User: The target is an IS200/IS605 family transposase from Bacteroidota.

Target sequence: MAYLKIWIHAVWGTKNRQPILKPPILNTICTHIAGNAKDKGIYIDRINGHDDHVHVLMLLKADLSIAKQIQLLKGESAYWANKNNLINGVFEWSAQYFAASVSNDKVNLVRNYIDRQQTHHQRRTFQEEYQIFLKGIGYIEGDFS

Starting minibinder: QHFVIKSPRQMALLMEYLAERAEILQRAEELGEPSEEEREEIEEELLDFEMDLMTDLFFVIEEEANQ

Every structure and every effect on binding discussed here comes from computation, not from experiment.

The first candidate is F58→Y. In the binder's second helix, F58 rests against target Q96, Y97 and F98. Does this swap improve predicted binding?

Advisor: No, it is predicted to be a regression, so the starting design remains the running best. The variant cannot be placed reliably on the target. Tyrosine adds only a hydroxyl, which may be hard to accommodate against this surface.

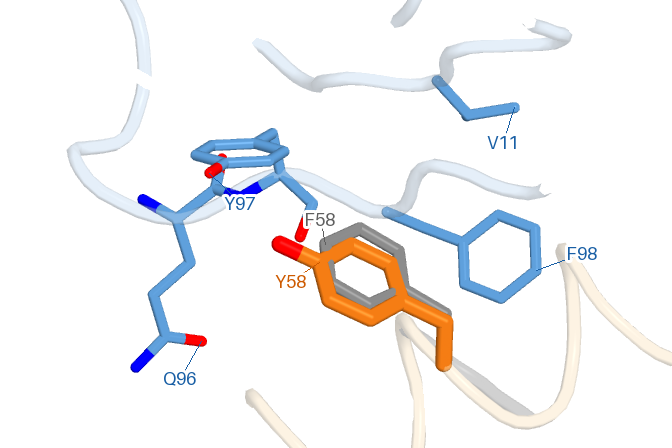
F58→Y is overlaid on the earlier pose near target V11, Q96, Y97 and F98, with the old side chain gray, the new one orange and target residues blue. Each close-up shows one of several predicted models, with close polar atoms joined by dashes; the text counts only contacts that most of the models share.

User: Binder D48 forms a salt bridge with target R116, and both it and binder M51 lie against target Y113. Is D48→L/M51→R a stronger or weaker binder than the running best?

Advisor: Weaker, by prediction, and it is set aside. No dependable binding arrangement emerges. Leucine cannot form the salt bridge, and arginine puts a charge where a nonpolar side chain meets a ring, so either swap could be responsible.

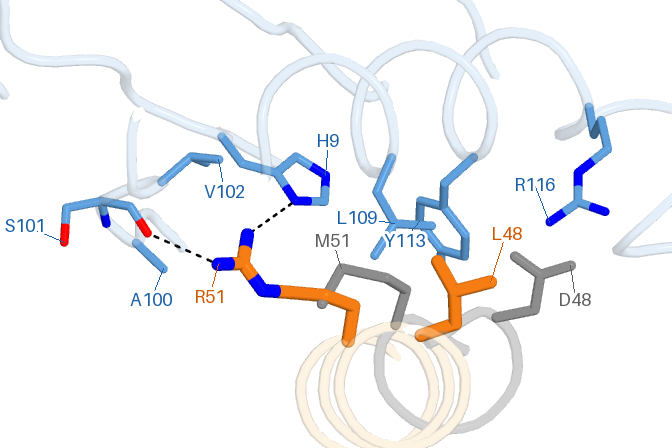
D48→L/M51→R is shown with nearby target residues, including H9, Y113 and R116.

User: E44, in the binder's second helix, touches target L109 and pairs with target R116. True or false: E44→Q would boost affinity.

Advisor: True, predicted affinity goes up, and this becomes the running best. Q44 gives up the salt bridge but stays against target L109, hydrogen bonding to its backbone and to target N112. An amide can donate hydrogen bonds as well as accept them, which probably suits this spot better than a carboxylate.

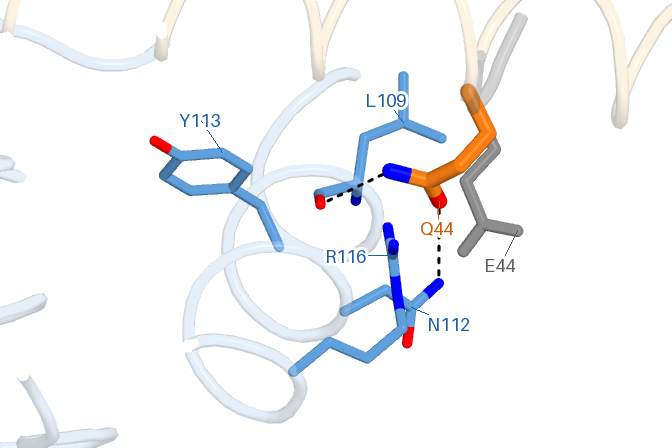
E44→Q is shown beside target L109, N112, Y113 and R116.

User: A12, in the binder's first helix, sits against target Y130. Is the interaction likely to be reinforced by A12→E?

Advisor: No, it is predicted to stay about as it is, and the swap is not kept. The binder shifts, and E12 finds no lasting partner. That suggests the alanine contact is dispensable.

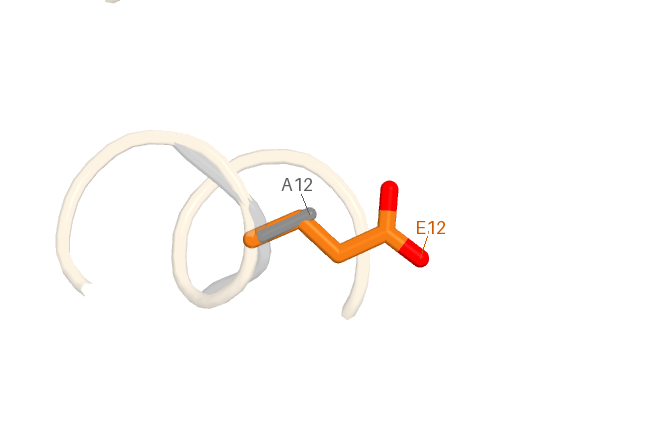
A12→E is shown with the old binder overlaid on the new pose and no target residue close enough to draw.

User: Binder M54 touches target F98, while binder E62 hydrogen bonds to target S94 and leans on Q96. Tell me what M54→L/E62→Q does to affinity.

Advisor: It leaves computed affinity about unchanged, so the running best stands. Q62 keeps the glutamate's contacts, hinting that they do not need a charge. L54 loses touch with target F98, and binder F59 with target W12, at no evident net cost.

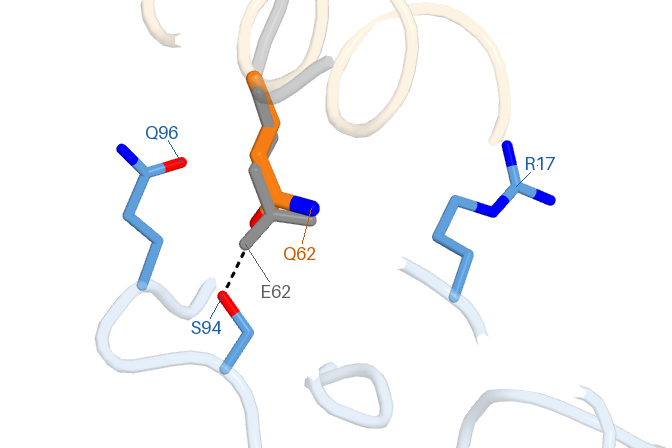
E62→Q is shown near target R17, S94 and Q96.

User: Binder Q1, in a loop, has no regular partner, whereas Q44 hydrogen bonds to target L109 and N112. Does Q1→M/Q44→F represent an improvement in binding?

Advisor: No, the prediction is a large regression, and neither swap is kept. The binder has no reliable placement. Replacing the hydrogen-bonding amide with a bulky ring is the likelier cause, though this candidate does not separate the swaps.

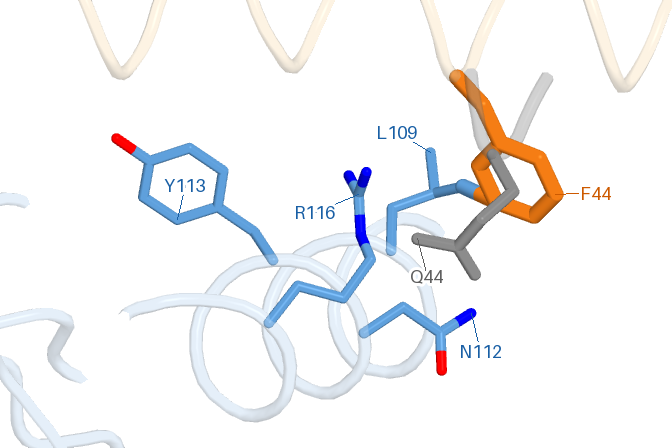
Q44→F is shown with target L109, N112, Y113 and R116.

User: In the running best, neither M11 nor E23 of the first helix consistently touches the target. Is M11→S/E23→A a stronger or weaker binder?

Advisor: Stronger, as modelled, so both swaps join E44→Q in the running best. The binder settles differently, yet neither S11 nor A23 engages the target. The contacts do not explain the gain, and neither swap can be credited alone.

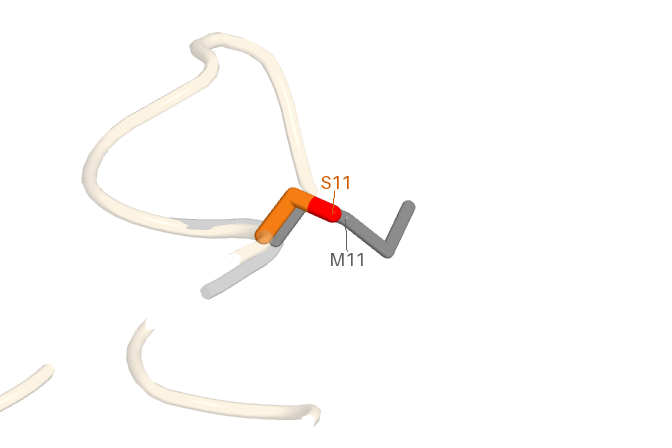
M11→S is shown with the old binder laid over the new pose, with no target residue near enough to appear.

User: Binder M51 now lies against target H9 and Y113. Binder D56 forms a salt bridge with target R124 but sits near the like-charged target E129. True or false: M51→D/D56→T would boost affinity.

Advisor: False; predicted affinity goes down, and the pair is dropped. D51 keeps the same neighbors, while T56 loses the salt bridge and only grazes target E129. As the binder moves, its L47 trades target K106 for Y113. The cost could come from placing a charge in a packed spot, from the lost bridge, or both.

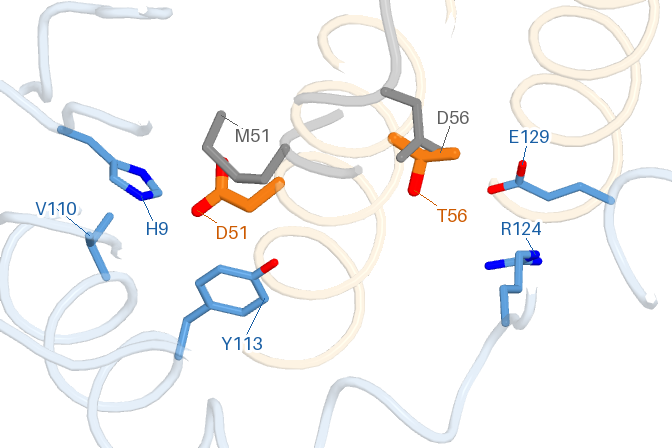
M51→D/D56→T is shown among target H9, V110, Y113, R124 and E129.

User: E20, in the binder's first helix, has no stable target contact, and binder D48 meets target Y113 and R116. Is the interaction likely to be reinforced by E20→R/D48→E?

Advisor: No, it is expected to be undermined, so the running best holds. E48 retains both the packing and the salt bridge, R20 just brushes target Q127, and the binder shifts. The longer acid might nudge the helix out of place, but the contacts offer no clear cause.

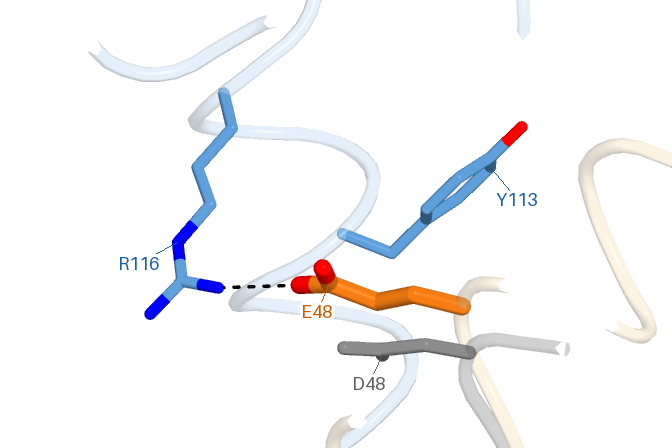
D48→E is shown beside target Y113 and R116.

User: L53 is in the binder's second helix, with no persistent target contact. Tell me what L53→F does to affinity.

Advisor: It raises predicted affinity and is carried into the running best. F53 has no steady partner either, but the binder repositions. Binder D52 gains packing and a salt bridge with target R124, and binder L47 moves from target K106 to Y113. The benefit therefore seems indirect, perhaps because the larger ring changes how the helix sits.

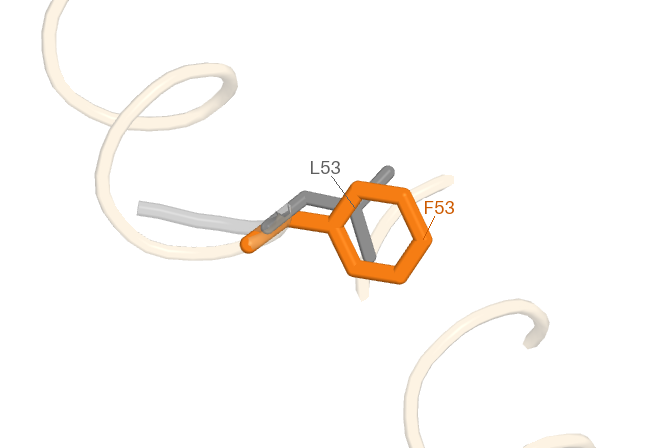
L53→F is shown with no target residue within drawing range.

User: Binder M51 contacts target H9 and Y113, and F59, further along the same helix, nestles among target V11, G13, R17 and H53. Does M51→T/F59→W improve binding?

Advisor: No, predicted binding is far worse, and the candidate is discarded. T51 keeps its neighbors, but W59 leaves target V11 and H53 and reaches the target's D52. In the shifted pose, binder T55 loses target H55, and binder F58 exchanges target F98 for W12 and G13. A new salt bridge from binder E63 to target R17 does not compensate. Tryptophan may fit this site poorly, though threonine could share the blame.

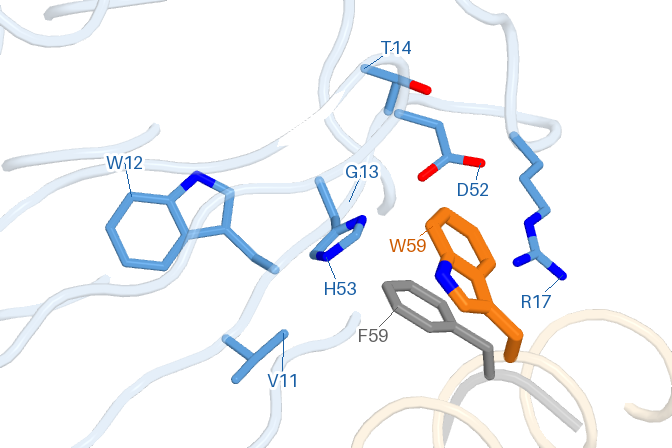
F59→W is shown among target residues including V11, G13, R17, D52 and H53.

User: Binder M54 rests on target F98, and binder E62 engages target S94 and Q96. Is M54→P/E62→H stronger or weaker than the running best?

Advisor: Much weaker in the prediction, so it goes no further. P54 still touches target F98, and H62 keeps target Q96 but loses the hydrogen bond to S94. The binder shifts, parting its L47 from target Y113 and its T55 from target H55. Proline may distort the helix, although its effect cannot be separated from histidine's.

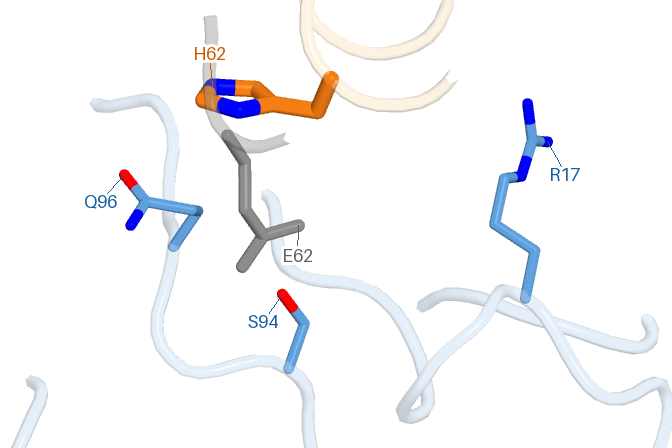
E62→H is shown next to target R17, S94 and Q96.

User: Take binder F59 alone, with its ring against target V11, G13, R17 and H53. True or false: F59→Y would boost affinity.

Advisor: False; computed affinity falls sharply, and F59 stays. Y59 holds on to only target R17, and binder L47 loses target Y113. The site probably needs a closely fitting nonpolar ring and has little room for a hydroxyl.

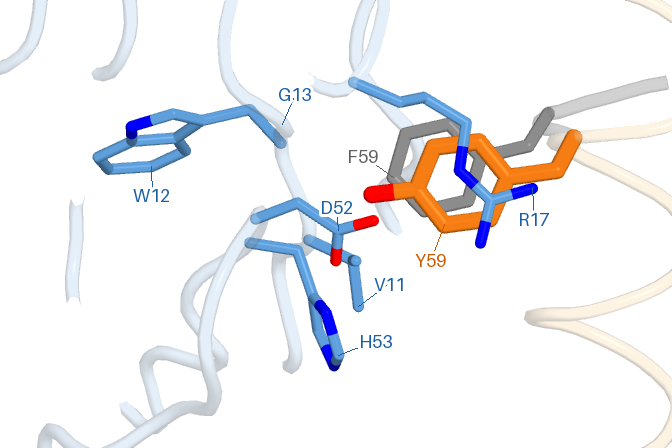
F59→Y is shown with target V11, W12, G13, R17, D52 and H53.

User: Binder Q44 lies against target L109 and N112 and hydrogen bonds to both. Is the interaction likely to be reinforced by Q44→H?

Advisor: No, it is predicted to be severely undermined, so Q44 remains. H44 hydrogen bonds to target R116 instead, the binder moves, and its L47 leaves target Y113. Like glutamate, histidine engages R116 and fares worse than glutamine, suggesting that the amide's reach and bonding geometry are what matter.

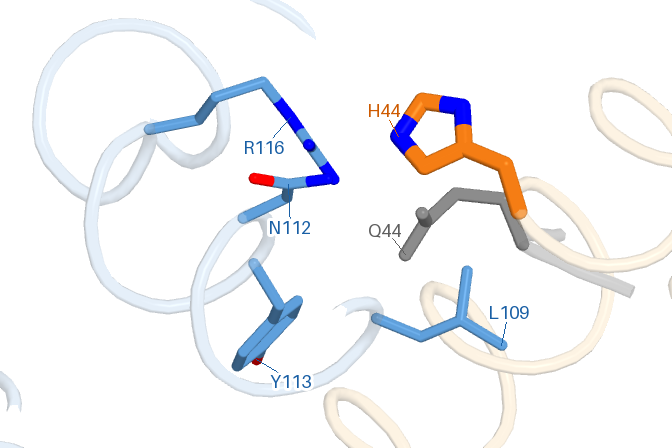
Q44→H is shown near target L109, N112, Y113 and R116.

User: Binder M54 sits on target F98. Tell me what M54→L does to affinity by itself.

Advisor: It leaves predicted affinity about level, and the running best keeps methionine. In this candidate L54 does reach target F98, so a similarly sized nonpolar side chain appears to serve just as well.

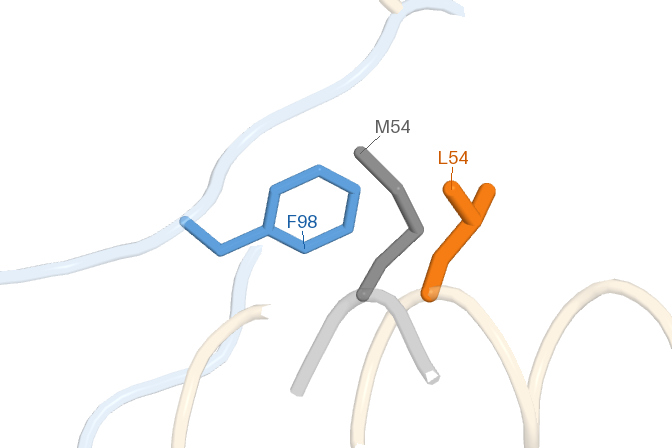
M54→L is shown beside target F98.

User: R27, in the binder's first helix, has no lasting target contact, while binder F58 covers target Q96, Y97 and F98. Does R27→W/F58→V represent an improvement?

Advisor: No, modelled binding regresses greatly, and both swaps are left behind. W27 merely skims target L134, and V58 retains only target F98. In the altered pose, binder T55 gains target H53 and a hydrogen bond to H55, but binder D52 loses its packing with target Y113 and R124, along with its salt bridge. Valine is plausibly too small to replace the ring, though W27 may also contribute.

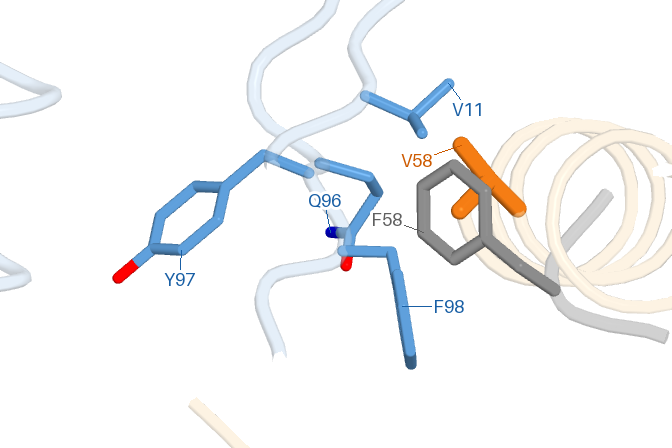
F58→V is shown with target V11, Q96, Y97 and F98.

User: F59→V replaces the binder ring that meets target V11, G13, R17 and H53. Is that a stronger or weaker binder than the running best?

Advisor: Far weaker, by prediction, so it is not adopted. V59 reaches only target R17. The binder shifts and its E63 forms a salt bridge with that arginine, which apparently cannot make up for an underfilled site.

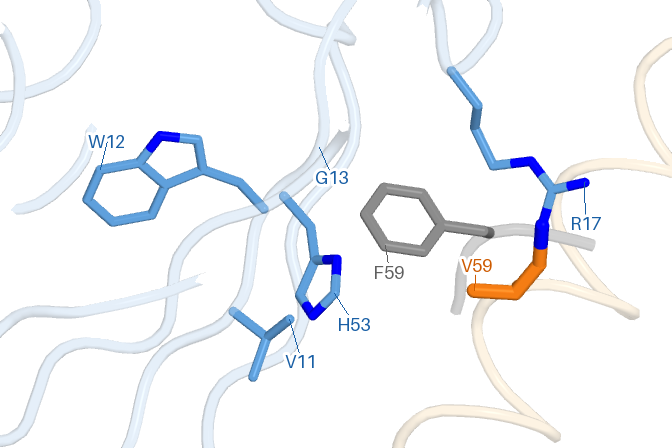
F59→V is shown among target V11, W12, G13, R17 and H53.

User: Which design comes out best overall?

Advisor: The one carrying M11→S/E23→A/E44→Q/L53→F. It is predicted to bind far better than the starting design, with a confidently modelled interface.

Final sequence: QHFVIKSPRQSALLMEYLAERAAILQRAEELGEPSEEEREEIEQELLDFEMDFMTDLFFVIEEEANQ

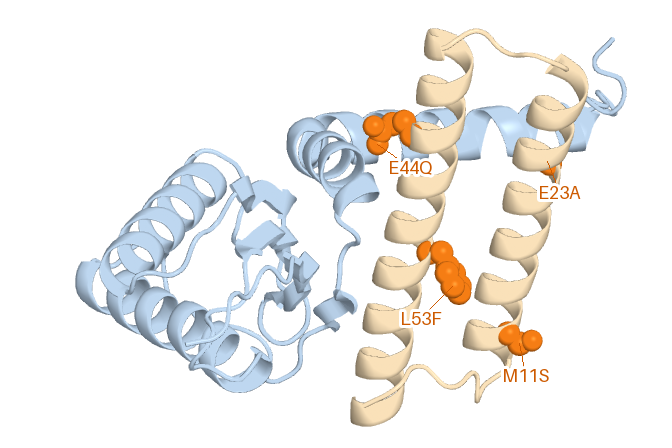
The whole final complex is shown with the target pale blue, the binder pale orange and side chains that differ from the start as orange spheres.

User: What does this target want from a binder?

Advisor: The predictions favor an interface carried by the binder's second helix. The clearest preferences are glutamine at 44, hydrogen bonding to target N112 and the L109 backbone, and phenylalanine at both 58 and 59. Binder F58 covers target Q96 through F98, while F59 fits among target V11, G13, R17 and H53.

Between them, the favored design sets nonpolar L47 and M51 against target Y113, and pairs acidic D48 with target R116 and acidic D52 and D56 with target R124. Binder T55 meets target H55, and binder E62 hydrogen bonds to target S94. None of these is swapped alone, so their individual importance is less certain. Phenylalanine at binder position 53 seems to help indirectly, and 54 accepts methionine or leucine.

The predictions argue against histidine at 44, tyrosine at 58 or 59, and valine at 59. Paired swaps also suggest caution with phenylalanine at 44, a charge at 51, proline within the helix, valine at 58, tryptophan at 59, and removing the acids that face the target's arginines.